Binding a bacterial DUF488 family protein with a minibinder

The target is a DUF488 family protein from bacteria, or possibly one domain of it: MRRPPGIRVKRAEDPPAADDGIRFLVDRNWPRHLRQEAISVDGWLRDLAPSAALWRRFKDRPDRWGEFLTRYFAELDAKRRLWWPLAQAARKERVTLLYSTRDPLHNCAVALRQYLFAKLSSPGFLYRNSAKN

The starting binder is: MSEEERIARRAERIVRKMEELGLEEEARRLAELVEKIGPDYPELLEEFFIGFNVILVMAGRVSRELARKDINIMLRALEEEFEEEERRRRRRR

A model of the two together, with the target as the first chain:
């Protein structure tokens, strides 16, 4: 029985689960308290994390989450080449985005999942990805 | 290490991984595009390299043919973006 594809968010320190599928760390920095071998990941999506300037401005400010999302999504709009393959993978397999920061509700993995989910629902996204030979 | 050398090394790693997965035609096509695009638009290549790497990481979890399809979509997109950049450059003449 095939697992439903999609995007899950999970704390990097949590144990890997069999149904995590493909696991990507979404963070500008590798967690200092964990060795690289201690986190089981298939890739590190550093370039999809919020810019350092943006993160510095809004980290620890959950009261400004909406403004953070607006600005982060604008950064992601310029990075279709980086996130499109990830969104496409999520159509075919379970993708788990890992975060290592404190807030489980206001982190870049949550924000990235929200962005990708909106793109997967867009008719324009599907049209572009089905170009004929 | 110069920017040109860095890009060449990244391209070589991706091409080699494609070849290891049996995607020889796609690897050859990427190598051609890297030579065509790299002199004038190295940043474009760097962005696409990240996307290719994501697909290749997935290749062990999905069928080879599904990975091939996504690789070819990205190769076509890279070529289209190059052509758009070239049109923009000529527009000021």
């Amino acid at each position: 029985m095939r697992r439903p594809p999609g995007i899950r968010v999970k704390r990097a320190e949590d144990p890997p689960a069999a149904d995590d599928g493909i696991r990507f760390l979404v963070d500008r920095n590798w967690p200092r308290h964990l060795r690289q071998e201690a986190i089981s990941v298939d890739g590190w999506l550093r370039d999809l994390a919020p810019s350092a300037a943006l993160w510095r401005r809004f980290k620890d400010r959950p009261d400004r989450w909406g403004e953070f999302l607006t600005r982060y999504f604008a950064e992601l709009d310029a990075k279709r080449r980086l996130w499109w393959p990830l969104a496409q993978a999520a159509r075919k397999e379970r993708v788990t985005l890992l975060y290592s920061t404190r807030d489980p509700l206001h982190n870049c993995a949550v924000a990235l999942r929200q962005y990708l989910f909106a793109k997967l629902s867009s008719p324009g996204f599907l049209y572009r990805n089905s170009a004929k030979n | 290490m110069s920017e040109e050398e860095r890009i060449a090394r990244r391209a070589e790693r991706i091409v080699r991984k494609m070849e290891e997965l049996g995607l020889e035609e796609e690897a050859r096509r990427l190598a051609e595009l890297v030579e065509k695009i790299g002199p004038d638009y190295p940043e474009l290549l760097e962005e696409f390299f990240i996307g290719f790497n994501v697909i290749l990481v997935m290749a062990g979890r999905v069928s080879r043919e599904l990975a091939r399809k996504d690789i070819n979509i990205m190769l076509r997109a890279l070529e289209e973006e190059f052509e758009e950049e070239e049109r923009r450059r000529r527009r000021r003449r």

Every structure and binding effect described here is predicted by computer, and none is measured.

The first design changes S to H at binder position 63, which is computed to be strongly unfavorable. S63 lies in a loop and has no steady contact with the target. The variant cannot be placed with confidence, and the contacts do not explain why. The starting design remains the incumbent.

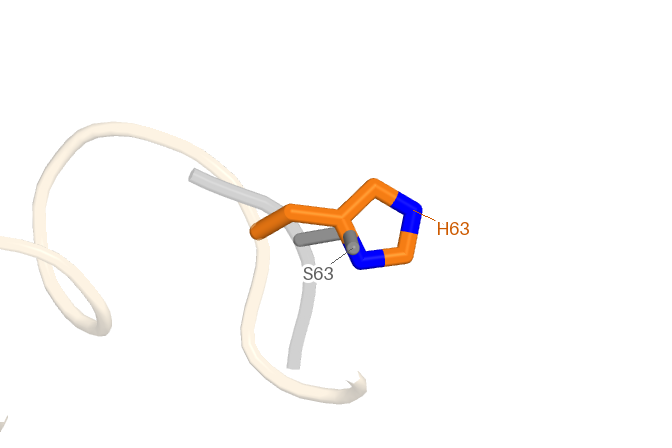
S to H at position 63, with the old side chain gray and the new one orange; target residues, blue in close-ups, are too distant to be drawn here. Throughout, dashed lines are the polar contacts of just the one model drawn; some don't hold up in repeat predictions, and the text doesn't count them.

Changing L to G at position 66 is computed to be unfavorable. L66, in the binder's helix 4, rests against target K92, and the variant has no dependable bound model. Glycine removes the side chain and tends to loosen helices, which may be the cost.

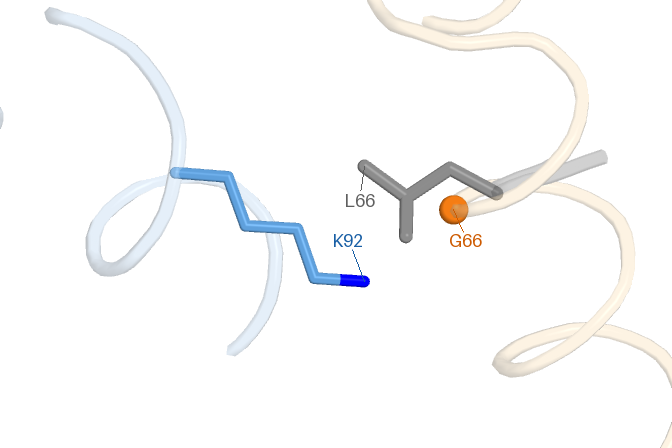
L to G at position 66, with target K92.

The next design combines R to K at position 61 with L to H at position 66, and is computed to be unfavorable. R61, in helix 3, hydrogen-bonds to the backbone of target G21, packs against I22 and forms a salt bridge with D42. Lysine keeps the charge but lacks arginine's reach and broad hydrogen-bonding head. With the pose uncertain and L66 also replaced, neither change can be singled out.

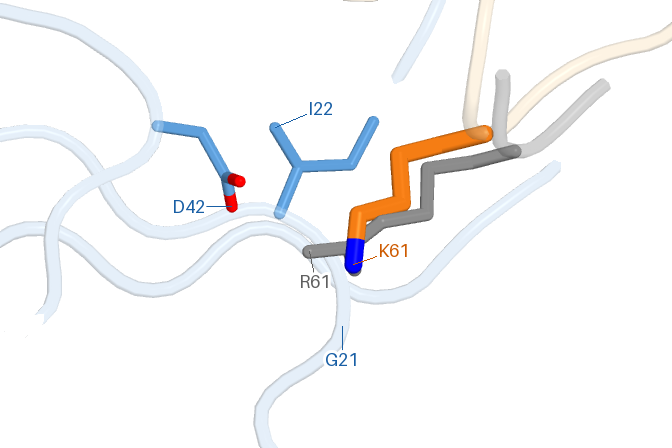
R to K at position 61, with target G21, I22 and D42.

R to L at position 76 is computed to be strongly unfavorable. This helix 4 arginine only grazes target K132, so its contacts hardly account for the result. No reliable complex emerges for the variant.

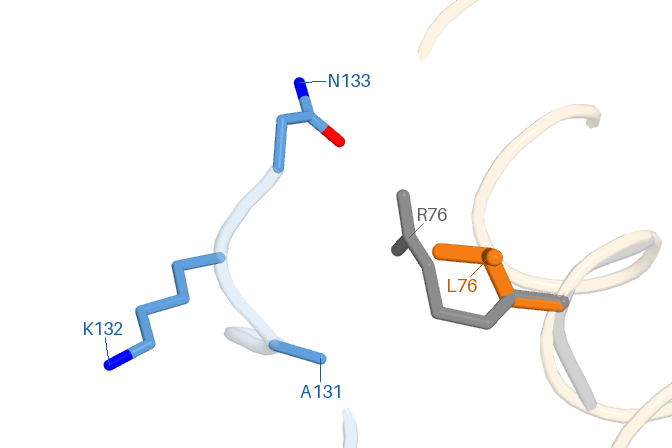
R to L at position 76, overlaid on the incumbent's pose, with target A131, K132 and N133.

A design with L to A at position 66 is computed to be about neutral and is not kept. Packing on target K92 fades to a light touch, while binder I73 gains contact with target Y127. Leucine's bulk thus seems dispensable, which suggests that glycine's trouble is its flexibility.

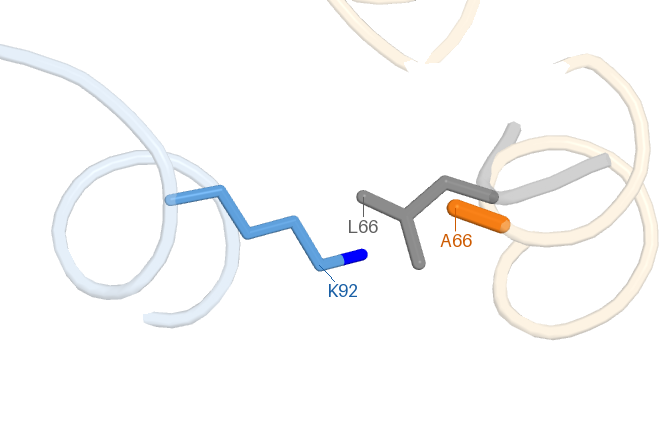
L to A at position 66, with target K92.

Together, L to Q at position 44 and E to Y at position 47 are computed to be strongly unfavorable. Both lie in helix 3, where L44 brushes target R81 and E47 forms a salt bridge with it. Tyrosine cannot supply that negative charge, a plausible cost, but the changes are not separated and the binding mode is unresolved.

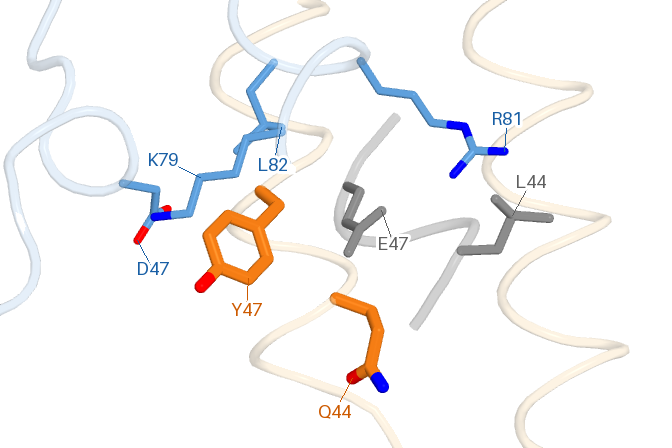
L to Q at position 44 and E to Y at position 47, with target D47, K79, R81 and L82.

M to L at position 58 is computed to be unfavorable. From helix 3, M58 packs against target I22, A89 and E93. A flexible, unbranched chain may fit among them better than branched leucine, although the variant's placement is too uncertain to confirm this.

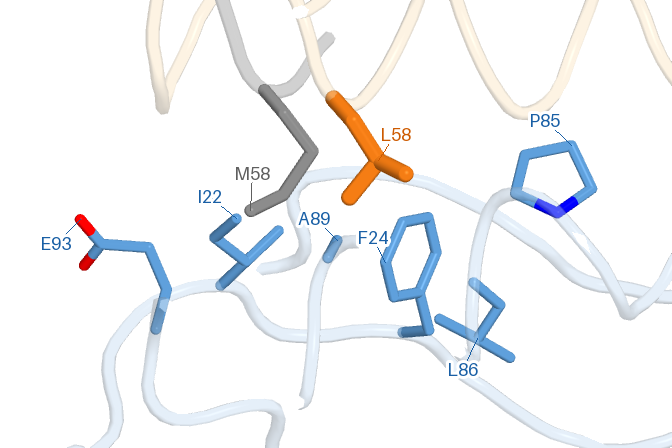
M to L at position 58, with target residues including I22, A89 and E93.

Pairing E to Y at position 47 with D to L at position 70 is computed to be strongly unfavorable, and yields no trustworthy pose. The change in helix 3 removes an acid paired with target R81, and the one in helix 4 removes an acid paired with target K92. Lost charge complementarity is a likely cause, though each change's share is unknown.

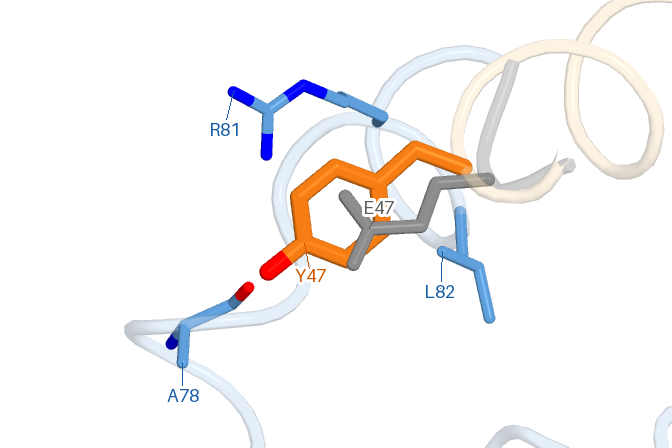
E to Y at position 47, overlaid on the incumbent's pose, with target A78, R81 and L82.

M to Y at position 74 is computed to be strongly favorable. The methionine, in helix 4, packs on target W84 and P85. Tyrosine keeps those contacts, reaches target Y127 and hydrogen-bonds to the backbone of target R81. Elsewhere, binder V54 gains target F24, and binder M58 gains target K92. A flat ring suits tryptophan and proline surfaces, and the hydroxyl probably helps anchor it. This design becomes the incumbent.

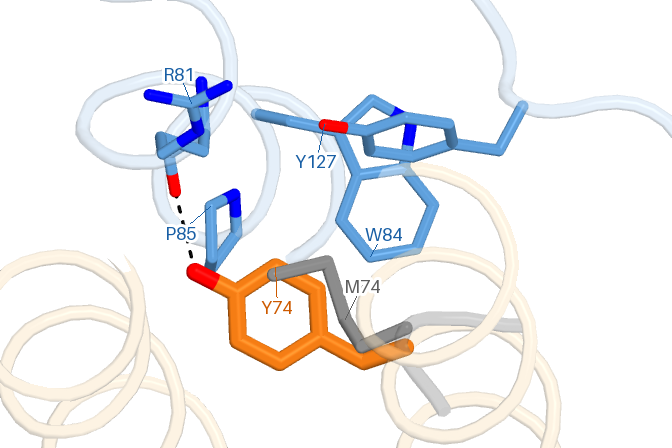
M to Y at position 74, with target R81, W84, P85 and Y127.

On this background, G to L at position 51 is computed to be strongly unfavorable. G51, in helix 3, just touches target P85. The variant has no convincing pose, perhaps because the helix approaches too closely to leave room for leucine.

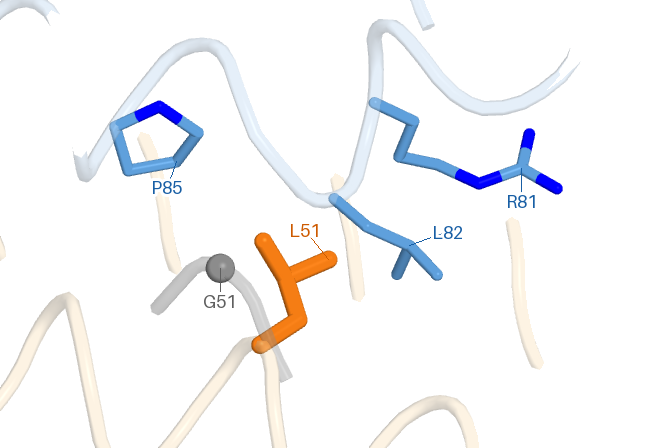
G to L at position 51, with target R81, L82 and P85.

Changing E to M at position 81 is computed to be strongly unfavorable. Binder E81, in helix 4, makes a salt bridge with target R81 and a hydrogen bond to target Y127, whereas methionine only skims target R81 and A131. Binder L44 and E47 also stop packing on that arginine, and binder D70 loses its hydrogen bond to target Q88. The carboxylate appears to organize this end of the interface.

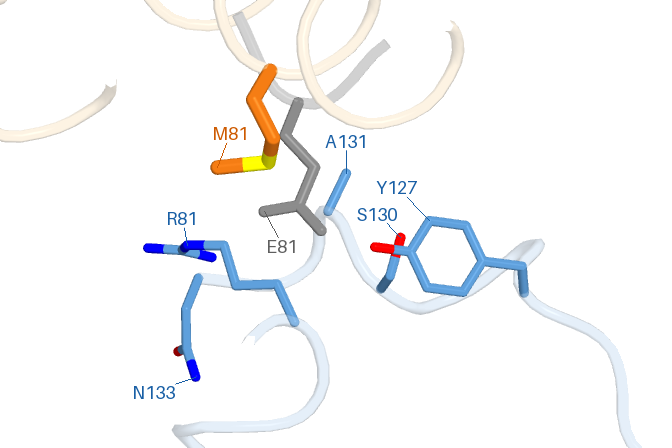
E to M at position 81, with target residues including R81, Y127 and A131.

R to P at position 61 is computed to be strongly unfavorable. Arginine's links to target G21, I22 and D42 vanish, and proline makes no lasting contact of its own. Binder D70 gains packing on target W84, but binder I50 loses target D47. Proline may also distort the end of helix 3.

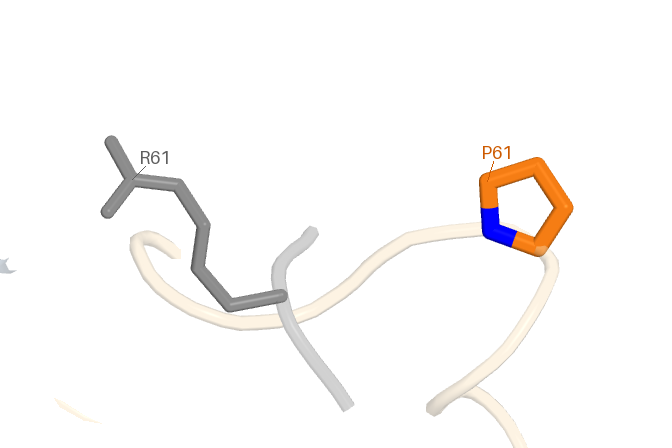
R to P at position 61, with the incumbent overlaid on the new pose and no target residue near enough to draw.

A design carrying I to T at position 50 and D to N at position 70 is computed to be strongly unfavorable. I50, in helix 3, packs on target D47 and L82, while binder D70 engages target Q88 and K92. Threonine offers less nonpolar surface and asparagine has no charge. Either could matter, and the uncertain pose cannot distinguish them.

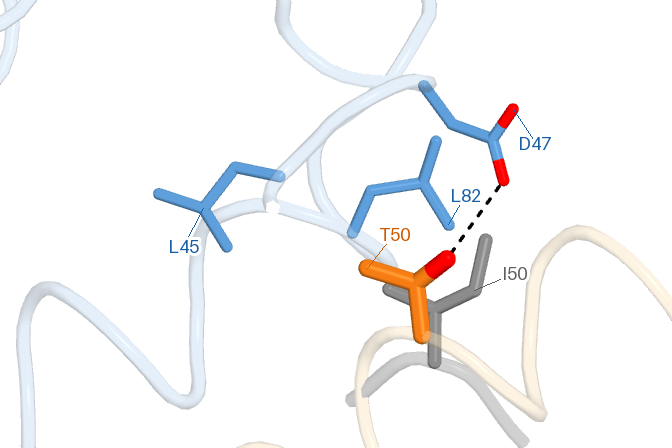
I to T at position 50, with target L45, D47 and L82.

R to W at position 76 with E to K at position 81 is computed to be strongly unfavorable, with no dependable docking. Binder R76 only brushes target R128, N129 and S130. Lysine puts a positive charge where glutamate pairs with target R81, so repulsion is plausible, though the tryptophan may contribute.

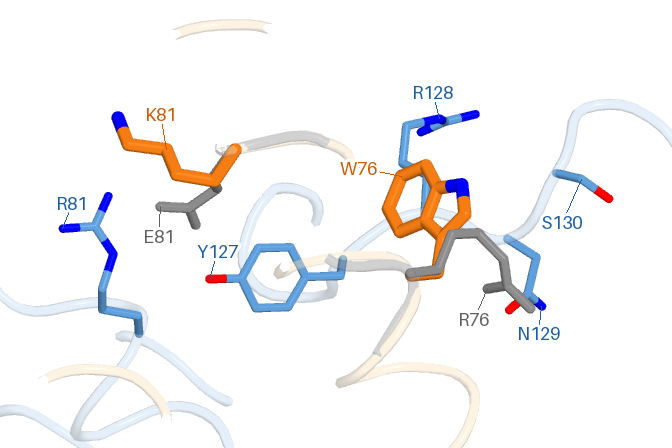
R to W at position 76 and E to K at position 81, overlaid on the incumbent's pose, with target R81 and Y127 through S130.

V to I at position 54 with S to H at position 63 is computed to be favorable, and both changes enter the incumbent. V54, in helix 3, packs on target F24 and P85, and the larger isoleucine also reaches L45 and L86. Binder D70 and E81 gain packing on target Q88 and R81 respectively, while binder E47 loses target L82. H63 makes no steady contact and fared badly alone in the starting design. Better filling of the hydrophobic patch is therefore the likelier explanation, but the isoleucine is not tested alone.

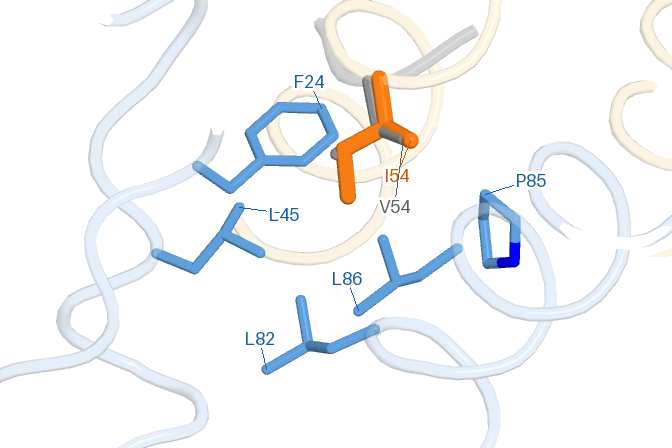
V to I at position 54, with target F24, L45, L82, P85 and L86.

D to E at position 70 is computed to be strongly unfavorable. The aspartate packs against and hydrogen-bonds to target Q88, and forms a salt bridge with K92. Glutamate keeps the charge but extends it farther, so length may matter here, although its own contacts cannot be reliably modelled.

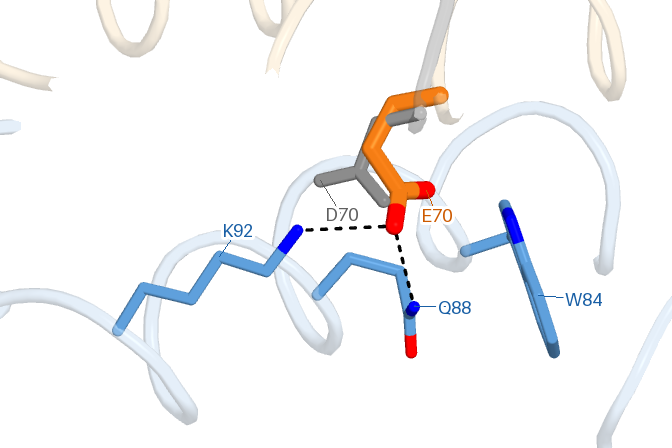
D to E at position 70, with target W84, Q88 and K92.

I to L at position 55 is computed to be favorable and is carried forward. Both side chains pack on target P85 from helix 3, and binder R61 now adds a salt bridge with target E93. Leucine's greater helix preference or a subtle repacking may help, but the local contacts do not settle the cause.

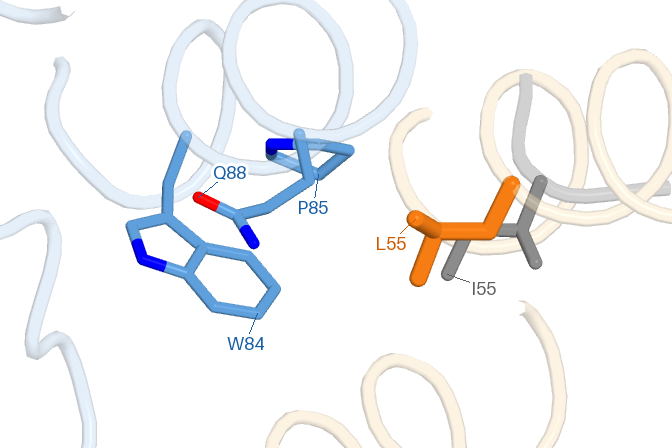
I to L at position 55, with target W84, P85 and Q88.

R to T at position 61 with E to A at position 81 is computed to be strongly unfavorable. Threonine only grazes target I22, giving up the bonds to G21, D42 and E93. Alanine keeps just a faint contact with target R81, and binder V62 loses its packing on target K92. Both charged anchors go at once, so their costs cannot be separated.

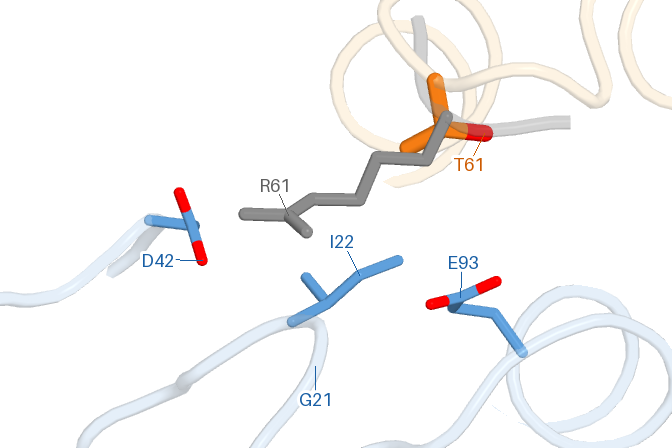
R to T at position 61, with target G21, I22, D42 and E93.

The best design overall carries I54, L55, H63 and Y74. It is predicted to be far better than the start, with a confidently modelled interface: MSEEERIARRAERIVRKMEELGLEEEARRLAELVEKIGPDYPELLEEFFIGFNILLVMAGRVHRELARKDINIYLRALEEEFEEEERRRRRRR

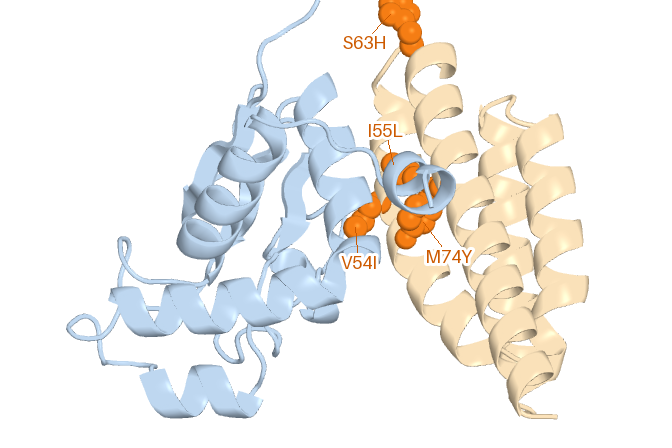
The final complex, with the target pale blue, the binder pale orange and the side chains that differ from the start as orange spheres.

For this target, the predictions favor a hydrophobic center flanked by well-placed charges, presented on binder helices 3 and 4. The clearest gain is tyrosine at position 74, lying against target W84 and P85 and bonding to the backbone of R81. In the best design, binder I54 covers target F24, L45, P85 and L86, with I50 on target L82, L55 on target P85 and flexible M58 on target A89 and K92.

Around that center, the predictions favor arginine at position 61 for target G21, D42 and E93, a short acid at 70 for target K92, and glutamate at 81 for target R81. Keeping binder E47 also looks prudent, though it is changed only in pairs. Position 66 tolerates alanine. The predictions argue against bulk at 51, leucine at 58 or 76, proline at 61, glycine at 66, a longer acid at 70, and removing the charges that face oppositely charged target residues.